Mutating a nanobody against an SRPBCC family protein

The target, an SRPBCC family protein from Bacillales: MKELGVYRFEEIIEVPIKDLFDYLNKDEHVLKWNSMIVENIYEGSEDDIGEGSIVTTVQKIDKKVYSFEAELIEYKPPYRATMKTKTKEGTSITRYRLTPVGNSTKLEVEASLIPSNWFYKILVKLTGWASKYVFDEQYKNFVTYVYEQENSIDEASNKNPQKEYMNS

The starting nanobody: EVQLQESGGGLVQAGGSLRLSCAASGSTSSIVVMGWYRQAPGKQREVVAVINDRGITYYVDSVKGRFTISRDNAKNTVYLQMNSLKPEDTAVYYCNVIKLLQHFFEEWGKGTLVTVSS

Structure prediction before any mutation:
């Protein structure tokens, strides 16, 4: 089946590329901004991932729990990551591309589907407007999370400067 | 969770008409597609017609020109007007809704029997 574009997101985010890549891909962050993901299960540890790695993503959606197998088919930190996930509607492909823009980063996200059959191809076309709103909400939550993390670090340091000496 | 209430099935002579209804209640805000499927004895369930929240429709070829799907968004209700019924249309007809939350999630009605006699 032919690959169909489902969603595209593009935004310049005021965070350096290495930090943004970690916010986008590390579980310590992903599990916080992506409210549907409960857990990611790796073949080894998260630090061992690379191209060809399989991650089982456990998601809670409308009070039900689902598992999906995602393959990391491109992994070139801090610039690119591509995930390929098998679902009943087909093969979902998510491509991240990060580009430095001064001290900021341009994030591009592309989501597409290779439908499993012609009827799911029809359903994708019938639902395209709704897909946009669902994915827009997800990546707005991501951007909000990123800036909240940056602000929390700054506020914690300013509010109790003596605390850093006690914790070191 | 969505609850589906179907009505309108029954026995009708070939060439006759029936109108099916299905009202959705509960967690309906994420419903993007409503529709009708059917299952004849010994066959797999097949799509008959679907309609999205903007009124765009799809029909299986065997019912085009004879069946009309419509939707009342204020009532979260989908209708199937079945005209020029044939014995081959005999099946249990199931209401279906599709919720979109990153993946497709389906809810099904209990089904209503349509019998078309020759």
């Amino acid at each position: 089946m032919k690959e169909l574009g489902v969603y595209r997101f593009e935004e310049i985010i005021e965070v350096p590329i290495k930090d943004l890549f970690d916010y986008l891909n590390k579980d310590e962050h992903v599990l916080k901004w992506n409210s549907m993901i409960v857990e990611n299960i790796y073949e080894g540890s998260e630090d061992d991932i690379g191209e060809g790695s399989i991650v089982t993503t456990v998601q809670k959606i409308d009070k039900k729990v689902y598992s999906f197998e995602a393959e990391l088919i491109e992994y070139k930190p801090p610039y690119r990551a591509t995930m390929k996930t098998k679902t009943k509607e087909g093969t979902s492909i998510t491509r991240y591309r990060l580009t430095p823009v001064g001290n900021s980063t341009k994030l591009e996200v592309e989501a597409s589907l290779i439908p499993s059959n012609w009827f799911y191809k029809i359903l994708v076309k019938l639902t395209g407007w709704a897909s946009k709103y669902v994915f827009d909400e997800q990546y707005k939550n991501f951007v909000t999370y990123v800036y909240e993390q940056e602000n929390s670090i700054d506020e914690a340091s300013n509010k109790n400067p003596q605390k850093e000496y006690m914790n070191s | 969770e969505v609850q589906l209430q179907e009505s309108g099935g029954g026995l009708v002579q070939a060439g006759g008409s029936l109108r099916l209804s299905c009202a959705a209640s509960g967690s309906t805000s994420s419903i993007v597609v409503m529709g009708w499927y059917r299952q004849a004895p010994g066959k797999q369930r097949e799509v008959v017609a679907v309609i999205n929240d903007r009124g765009i429709t799809y029909y299986v070829d065997s019912v085009k020109g004879r069946f009309t799907i419509s939707r009342d968004n204020a009532k979260n209700t989908v209708y199937l007007q079945m005209n020029s019924l044939k014995p081959e249309d005999t099946a249990v007809y199931y209401c279906n809704v599709i919720k979109l939350l990153q993946h497709f999630f389906e809810e099904w009605g209990k089904g209503t029997l349509v019998t078309v006699s020759s």

The site centres on a greasy helical stretch of the target, Trp118 to Phe135, beside strands and loops carrying Ile61, Asp62, Tyr66, Phe68, Lys88 and Glu89. The nanobody's CDR1, CDR2 and framework lie against the helical part, while CDR3 reaches both parts. Residues are numbered sequentially along each chain, not by an antibody scheme. Every structure and binding verdict here comes from computation, not from experiment.

1. Problem: What does p.Val50Tyr + p.Tyr58Trp do in CDR2? Solution: Predicted affinity falls relative to the start. Tyr50 rests on the target's Phe119, which valine only grazed, but Trp58 keeps just Ile122, giving up Trp118 and Phe119. The binder's Ile56 also leaves Leu126. Two enlarged side chains may crowd this surface.

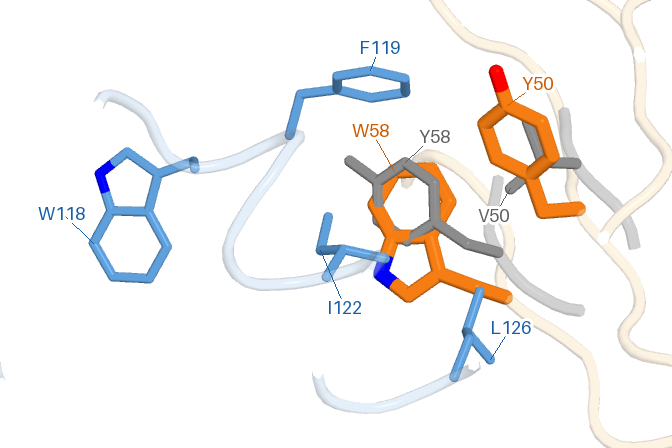
p.Val50Tyr + p.Tyr58Trp by Trp118, Phe119 and Ile122, with old side chains gray, new ones orange and target residues blue. Only one of the repeated predictions is pictured each time, with dashes for its possible hydrogen bonds; some don't hold up in repeat predictions, and the text doesn't count them.

2. Problem: How does p.Leu101Arg fare in CDR3? Solution: Predicted affinity rises, making this the best design so far. Leucine touched the target's Ile61. Arginine keeps that contact, adds Met36 and forms a salt bridge with Asp62. Its long stem and charged tip plausibly suit a spot where greasy and acidic residues meet.

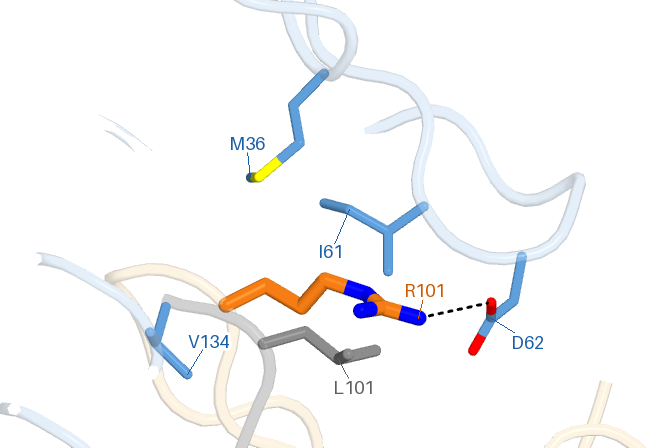
p.Leu101Arg with the target's Met36, Ile61 and Asp62.

3. Problem: With Arg101 in place, what comes of p.Gln102Val + p.His103Leu? Solution: Predicted affinity falls sharply. Val102 trades a hydrogen bond to the target's Gln138 for contact with Met36 and Phe135, while Leu103 keeps Phe68 but loses Thr87. This part of CDR3 may need some polarity, though the two effects cannot be separated.

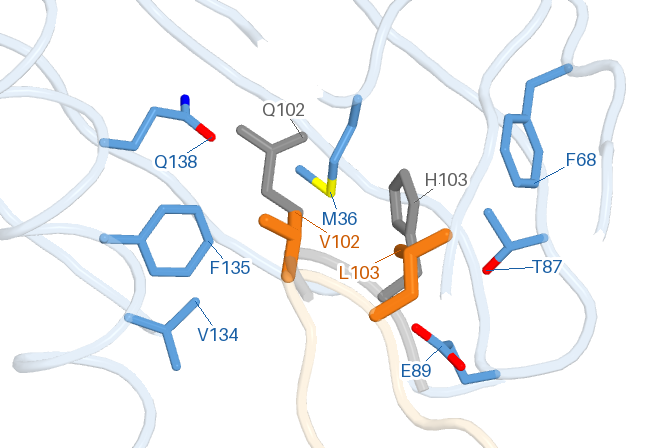
p.Gln102Val + p.His103Leu near the target's Phe68, Thr87, Phe135 and Gln138.

4. Problem: What about p.Asn52Lys + p.Glu106Ile? Solution: There is a large fall in predicted affinity, and no reliable pose emerges. Asn52 hydrogen-bonded to the backbone of the target's Leu126, and Glu106 paired with Lys88 and bonded to Tyr120. Isoleucine can replace neither of glutamate's bonds, but either mutation could be responsible.

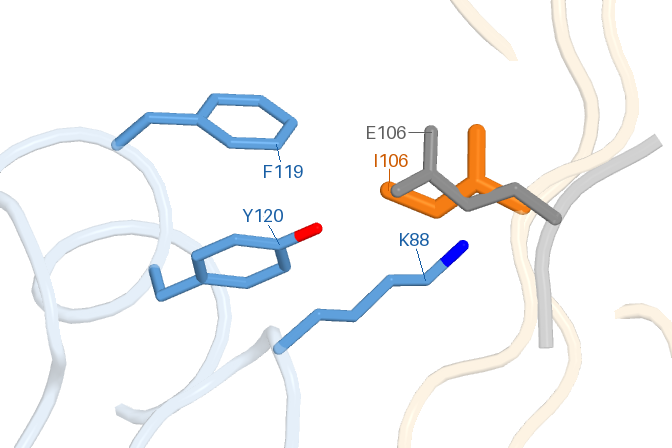
p.Glu106Ile beside the target's Lys88 and Tyr120.

5. Problem: Where does p.His103Asn + p.Phe104His lead? Solution: Predicted affinity falls. Asn103 only brushes the target's Phe68, where histidine sat firmly. His104 gains hydrogen bonds to Glu89 and Thr127 but loses phenylalanine's contact with Tyr120 and Leu123. The new bonds apparently do not repay the lost packing.

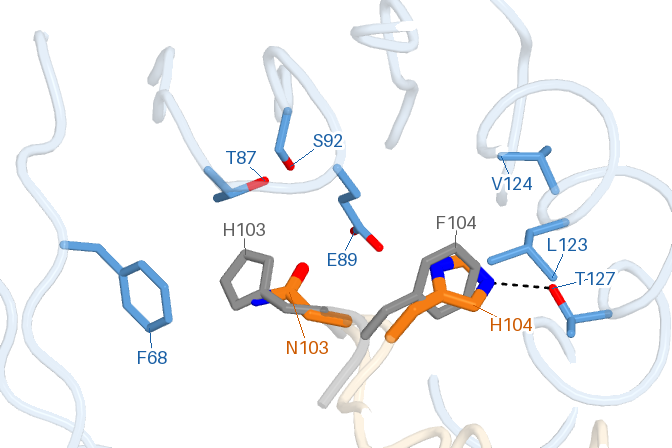
p.His103Asn + p.Phe104His among the target's Phe68, Glu89, Leu123 and Thr127.

6. Problem: Does p.Phe105Tyr matter? Solution: Predicted affinity holds about level, so Phe105 stays. The ring still lies on the target's Ile61, Tyr66 and Phe68, and the hydroxyl bonds to Gln59. Losses elsewhere, including the binder's Gln102 bond to Gln138, may offset that gain.

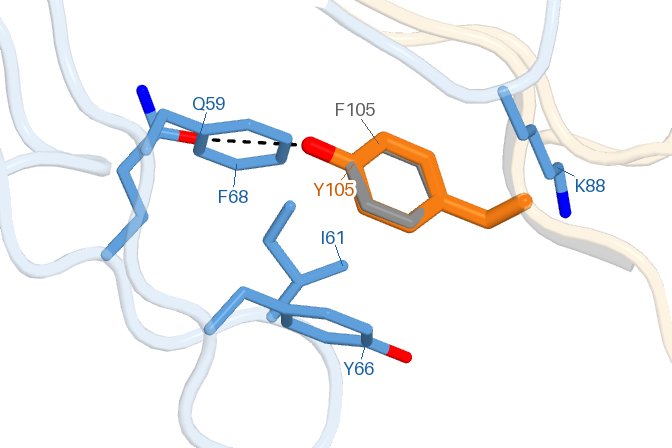
p.Phe105Tyr with the target's Gln59, Ile61, Tyr66 and Phe68.

7. Problem: What follows from p.Val32Tyr + p.Asn52Tyr + p.Leu100Pro? Solution: Predicted affinity falls steeply, and the model cannot place the binder with confidence. The original residues lined the target's helical surface from Leu126 to Val134. Bulky rings might not fit there, and proline could distort CDR3, but no single cause is isolated.

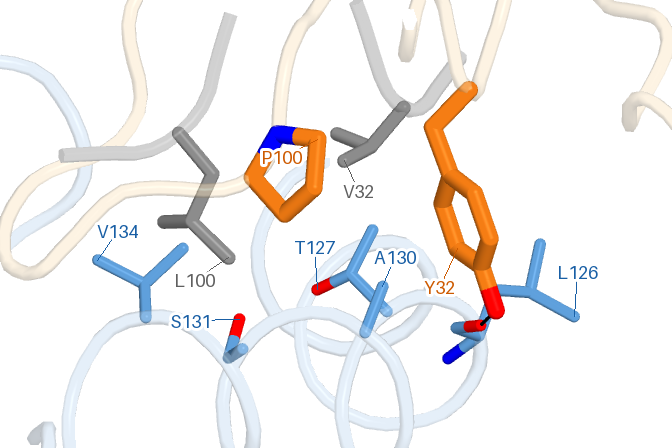
p.Val32Tyr and p.Leu100Pro by the target's Thr127, Ala130, Ser131 and Val134.

8. Problem: How does p.Asn52Phe + p.Ile98Trp + p.Phe105Tyr compare? Solution: Predicted affinity falls a long way. Phe52 and Trp98 touch more of the helical surface, but the bond to the target's Leu126 backbone goes, and the binder's Tyr58 loses Phe119 and Ile122. Tyr105 again reaches Gln59 and was neutral alone, so suspicion rests on the other two rings, which may displace their neighbours.

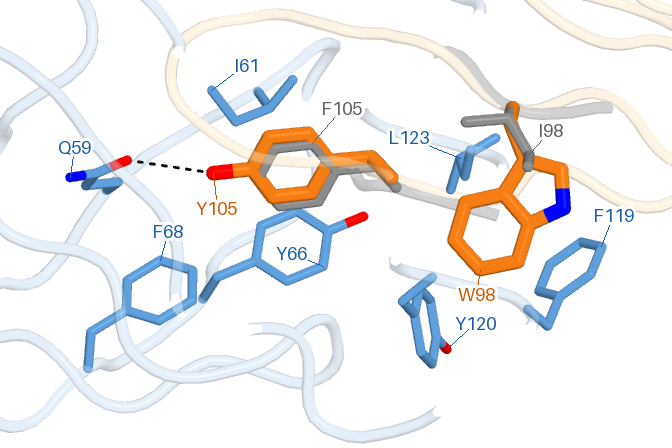
p.Ile98Trp and p.Phe105Tyr with the target's Gln59, Tyr66, Phe119 and Leu123.

9. Problem: What is the effect of p.Leu100Glu + p.Phe104Gly? Solution: A large fall in predicted affinity comes with no dependable pose. Leu100 covered the target's Ala130, Ser131 and Val134, while Phe104 spanned Glu89, Tyr120, Leu123, Val124 and Thr127. Charging one side chain and deleting the other probably strips away central hydrophobic packing.

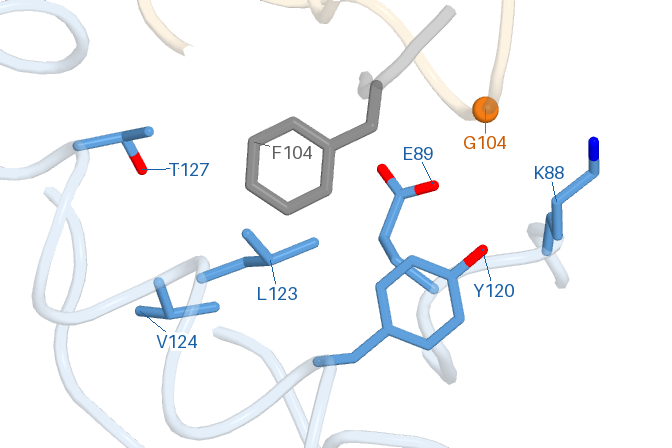
p.Phe104Gly, laid onto the earlier pose, near the target's Glu89, Tyr120, Leu123 and Thr127.

10. Problem: And p.Val32Phe + p.Tyr58Asn + p.Ile98Asp? Solution: Predicted affinity falls heavily, and the binder shifts. Phe32 moves off the target's Thr127 toward Tyr133 and Val134. Asn58 abandons Trp118, Phe119 and Ile122 for Leu126, and Asp98 finds no lasting partner where isoleucine met Leu123. Small polar residues seem poorly matched to this greasy face.

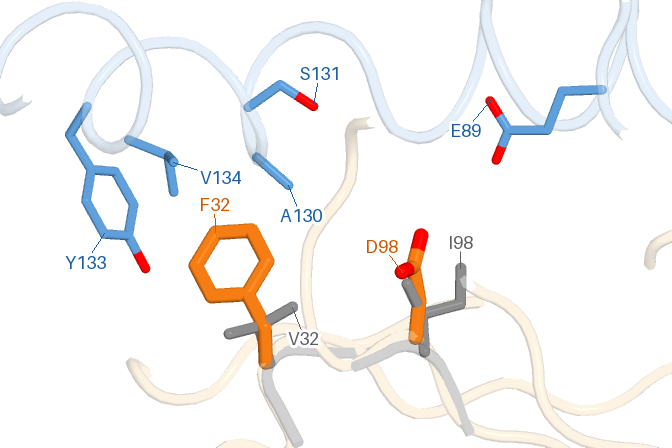
p.Val32Phe and p.Ile98Asp, with the old binder laid onto the new pose, near the target's Ala130, Tyr133 and Val134.

11. Problem: What does p.Glu107Leu change? Solution: Predicted affinity scarcely moves, and Glu107 is kept. The salt bridge to the target's Lys64 disappears and leucine makes no stable contact, suggesting that this charge pair contributes little.

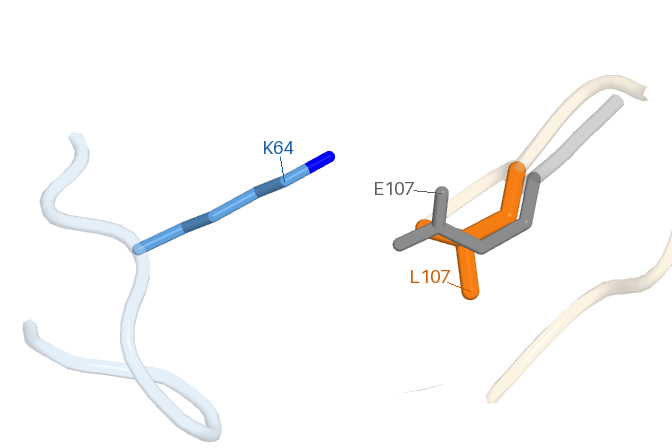
p.Glu107Leu beside the target's Lys64.

12. Problem: How does p.Tyr58Lys do? Solution: Predicted affinity falls. Lysine touches the target's Ile122 and Leu126 but lets go of Trp118 and Phe119. A flexible, charged side chain is probably a poor cover for those rings.

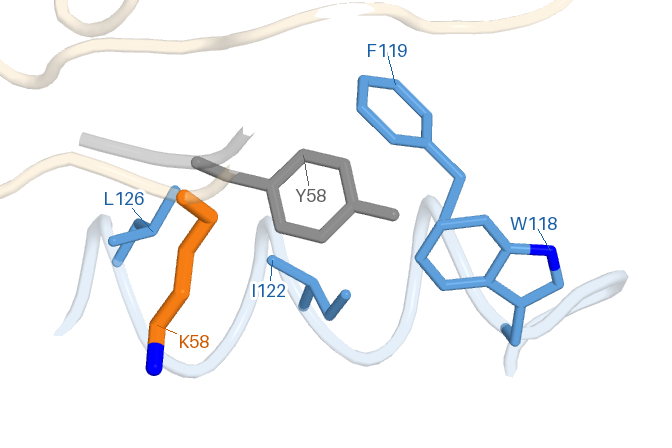
p.Tyr58Lys with the target's Trp118, Phe119, Ile122 and Leu126.

13. Problem: What happens with p.Phe104Tyr + p.Phe105Tyr? Solution: Predicted affinity rises, and this mutant becomes the best design so far. Tyr104 retains most of phenylalanine's packing and adds hydrogen bonds to the target's Thr127 and the backbone of Leu123 and Val124. The binder's Tyr105 and Gln102 both bond to Gln59. Since p.Phe105Tyr alone was neutral, Tyr104 likely drives the gain, by itself or with its neighbour. Unlike histidine, it adds polarity while keeping a six-membered ring.

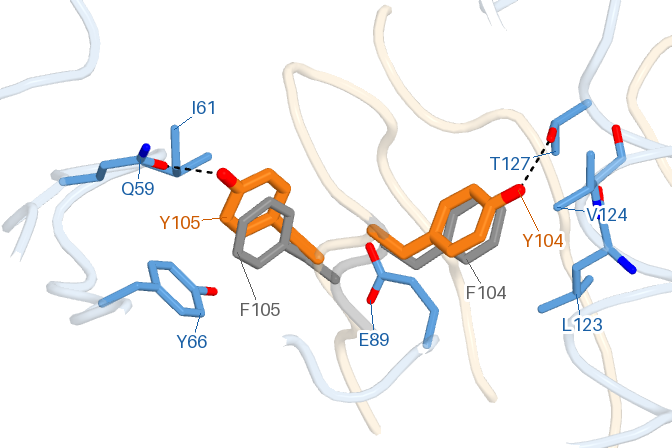
p.Phe104Tyr + p.Phe105Tyr among the target's Gln59, Tyr66, Leu123, Val124 and Thr127.

14. Problem: On that background, what does p.Asp53Thr + p.Tyr58Phe do? Solution: Predicted affinity is essentially unchanged, and neither mutation is kept. Thr53 still touches the target's Trp129, without aspartate's hydrogen bond. Phe58 matches tyrosine's contacts with Trp118, Phe119 and Ile122, so the hydroxyl looks dispensable.

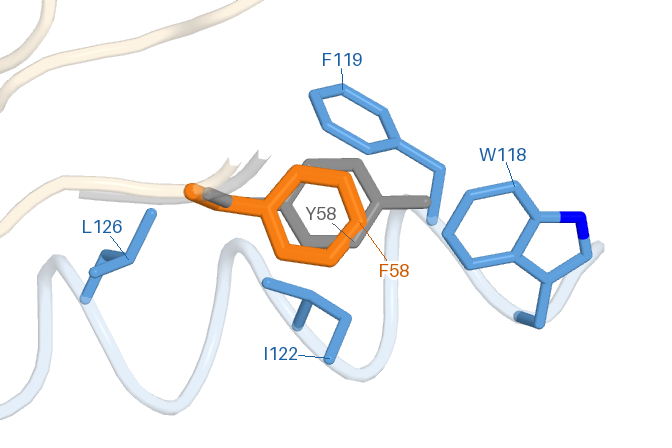
p.Tyr58Phe against the target's Trp118, Phe119 and Ile122.

15. Problem: What results from p.Ile56Ser + p.Tyr58Ile + p.Glu106Asp? Solution: Predicted affinity rises, and all three carry forward. Ile58 keeps the target's Trp118, Phe119 and Ile122 and adds Leu123 and Leu126. Ser56 still touches Leu126, and Asp106 preserves the Lys88 salt bridge, though not the Tyr120 bond. The binder's Tyr104 gains a backbone bond to Lys88 but loses its bonds to Leu123 and Val124. Smaller side chains may let the surfaces settle together, but the credit cannot be divided.

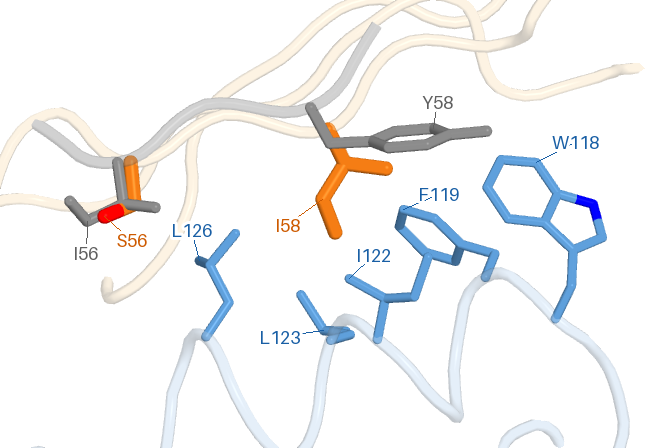
p.Ile56Ser and p.Tyr58Ile along the target's Trp118, Phe119, Ile122, Leu123 and Leu126.

16. Problem: How does p.Val33Pro + p.Ile58Met + p.Glu107Arg turn out? Solution: Predicted affinity falls drastically, leaving no trustworthy pose. Val33 and Ile58 both touched the target's Leu123, and Glu107 paired with Lys64. Proline may distort CDR1 and arginine may repel the lysine, but without a pose these remain guesses.

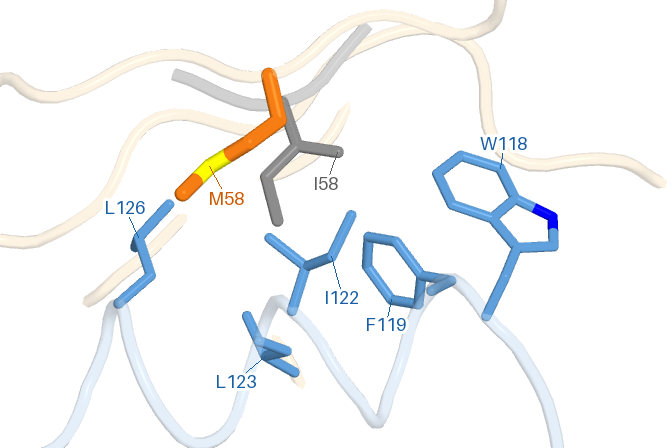
p.Ile58Met, laid onto the earlier pose, by the target's Trp118, Phe119, Ile122 and Leu126.

17. Problem: What does p.Asn52Val bring? Solution: Predicted affinity stays about the same, so Asn52 remains. Valine replaces the hydrogen bond to the target's Leu126 backbone with packing against that residue. The bond thus seems optional, and size may matter more, although the larger replacements were only tried alongside other mutations.

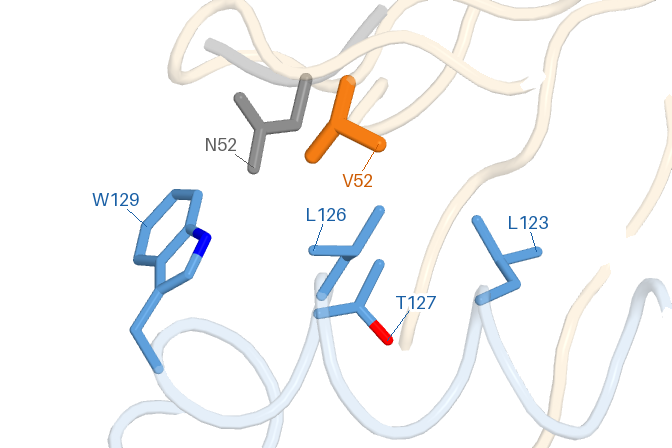
p.Asn52Val near the target's Leu126, Thr127 and Trp129.

The best design overall is mutant 15, which carries p.Ile56Ser + p.Tyr58Ile + p.Leu101Arg + p.Phe104Tyr + p.Phe105Tyr + p.Glu106Asp. Its predicted affinity is far above that of the start, and its modelled interface is confident.

The final sequence: EVQLQESGGGLVQAGGSLRLSCAASGSTSSIVVMGWYRQAPGKQREVVAVINDRGSTIYVDSVKGRFTISRDNAKNTVYLQMNSLKPEDTAVYYCNVIKLRQHYYDEWGKGTLVTVSS

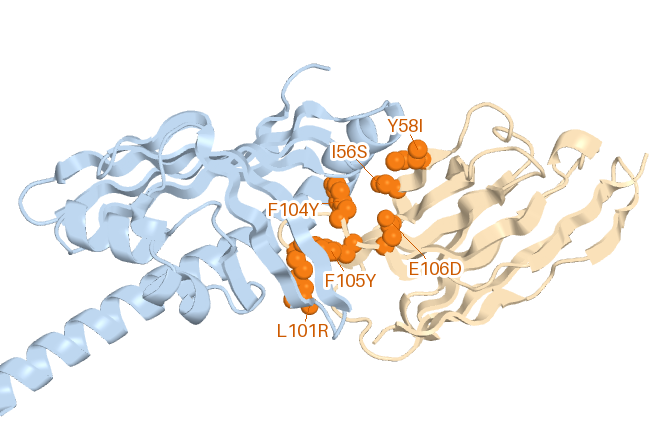
The whole final complex, with the target pale blue, the binder pale orange and side chains that differ from the start as orange spheres.

So what does this target want? On its helical face, the predictions favor hydrophobic side chains of modest size: the binder's Ile58 across Trp118 to Leu126, Val33 and Ile98 on Leu123, and Val32 and Leu100 around Ala130. Position 52 accepts a compact residue, polar or not.

In CDR3, they favor tyrosine at binder position 104, packing and hydrogen-bonding between the target's Glu89 and Thr127, and an aromatic ring at 105 over Ile61, Tyr66 and Phe68. Gln102 and His103 are worth keeping, as is an acid at 106 facing Lys88, while the acid at 107 looks expendable. Arginine is favored at 101 by the target's Met36 and Ile61, although its Asp62 salt bridge is absent from the final model, where the binder's Lys99 pairs with that residue.

The predictions argue against charges on the greasy face, bulky rings at binder positions 32, 50, 52 and 98, prolines at 33 and 100, and shrinking the ring at 104. Most of these warnings come from combined mutations, so they are less certain for any one position.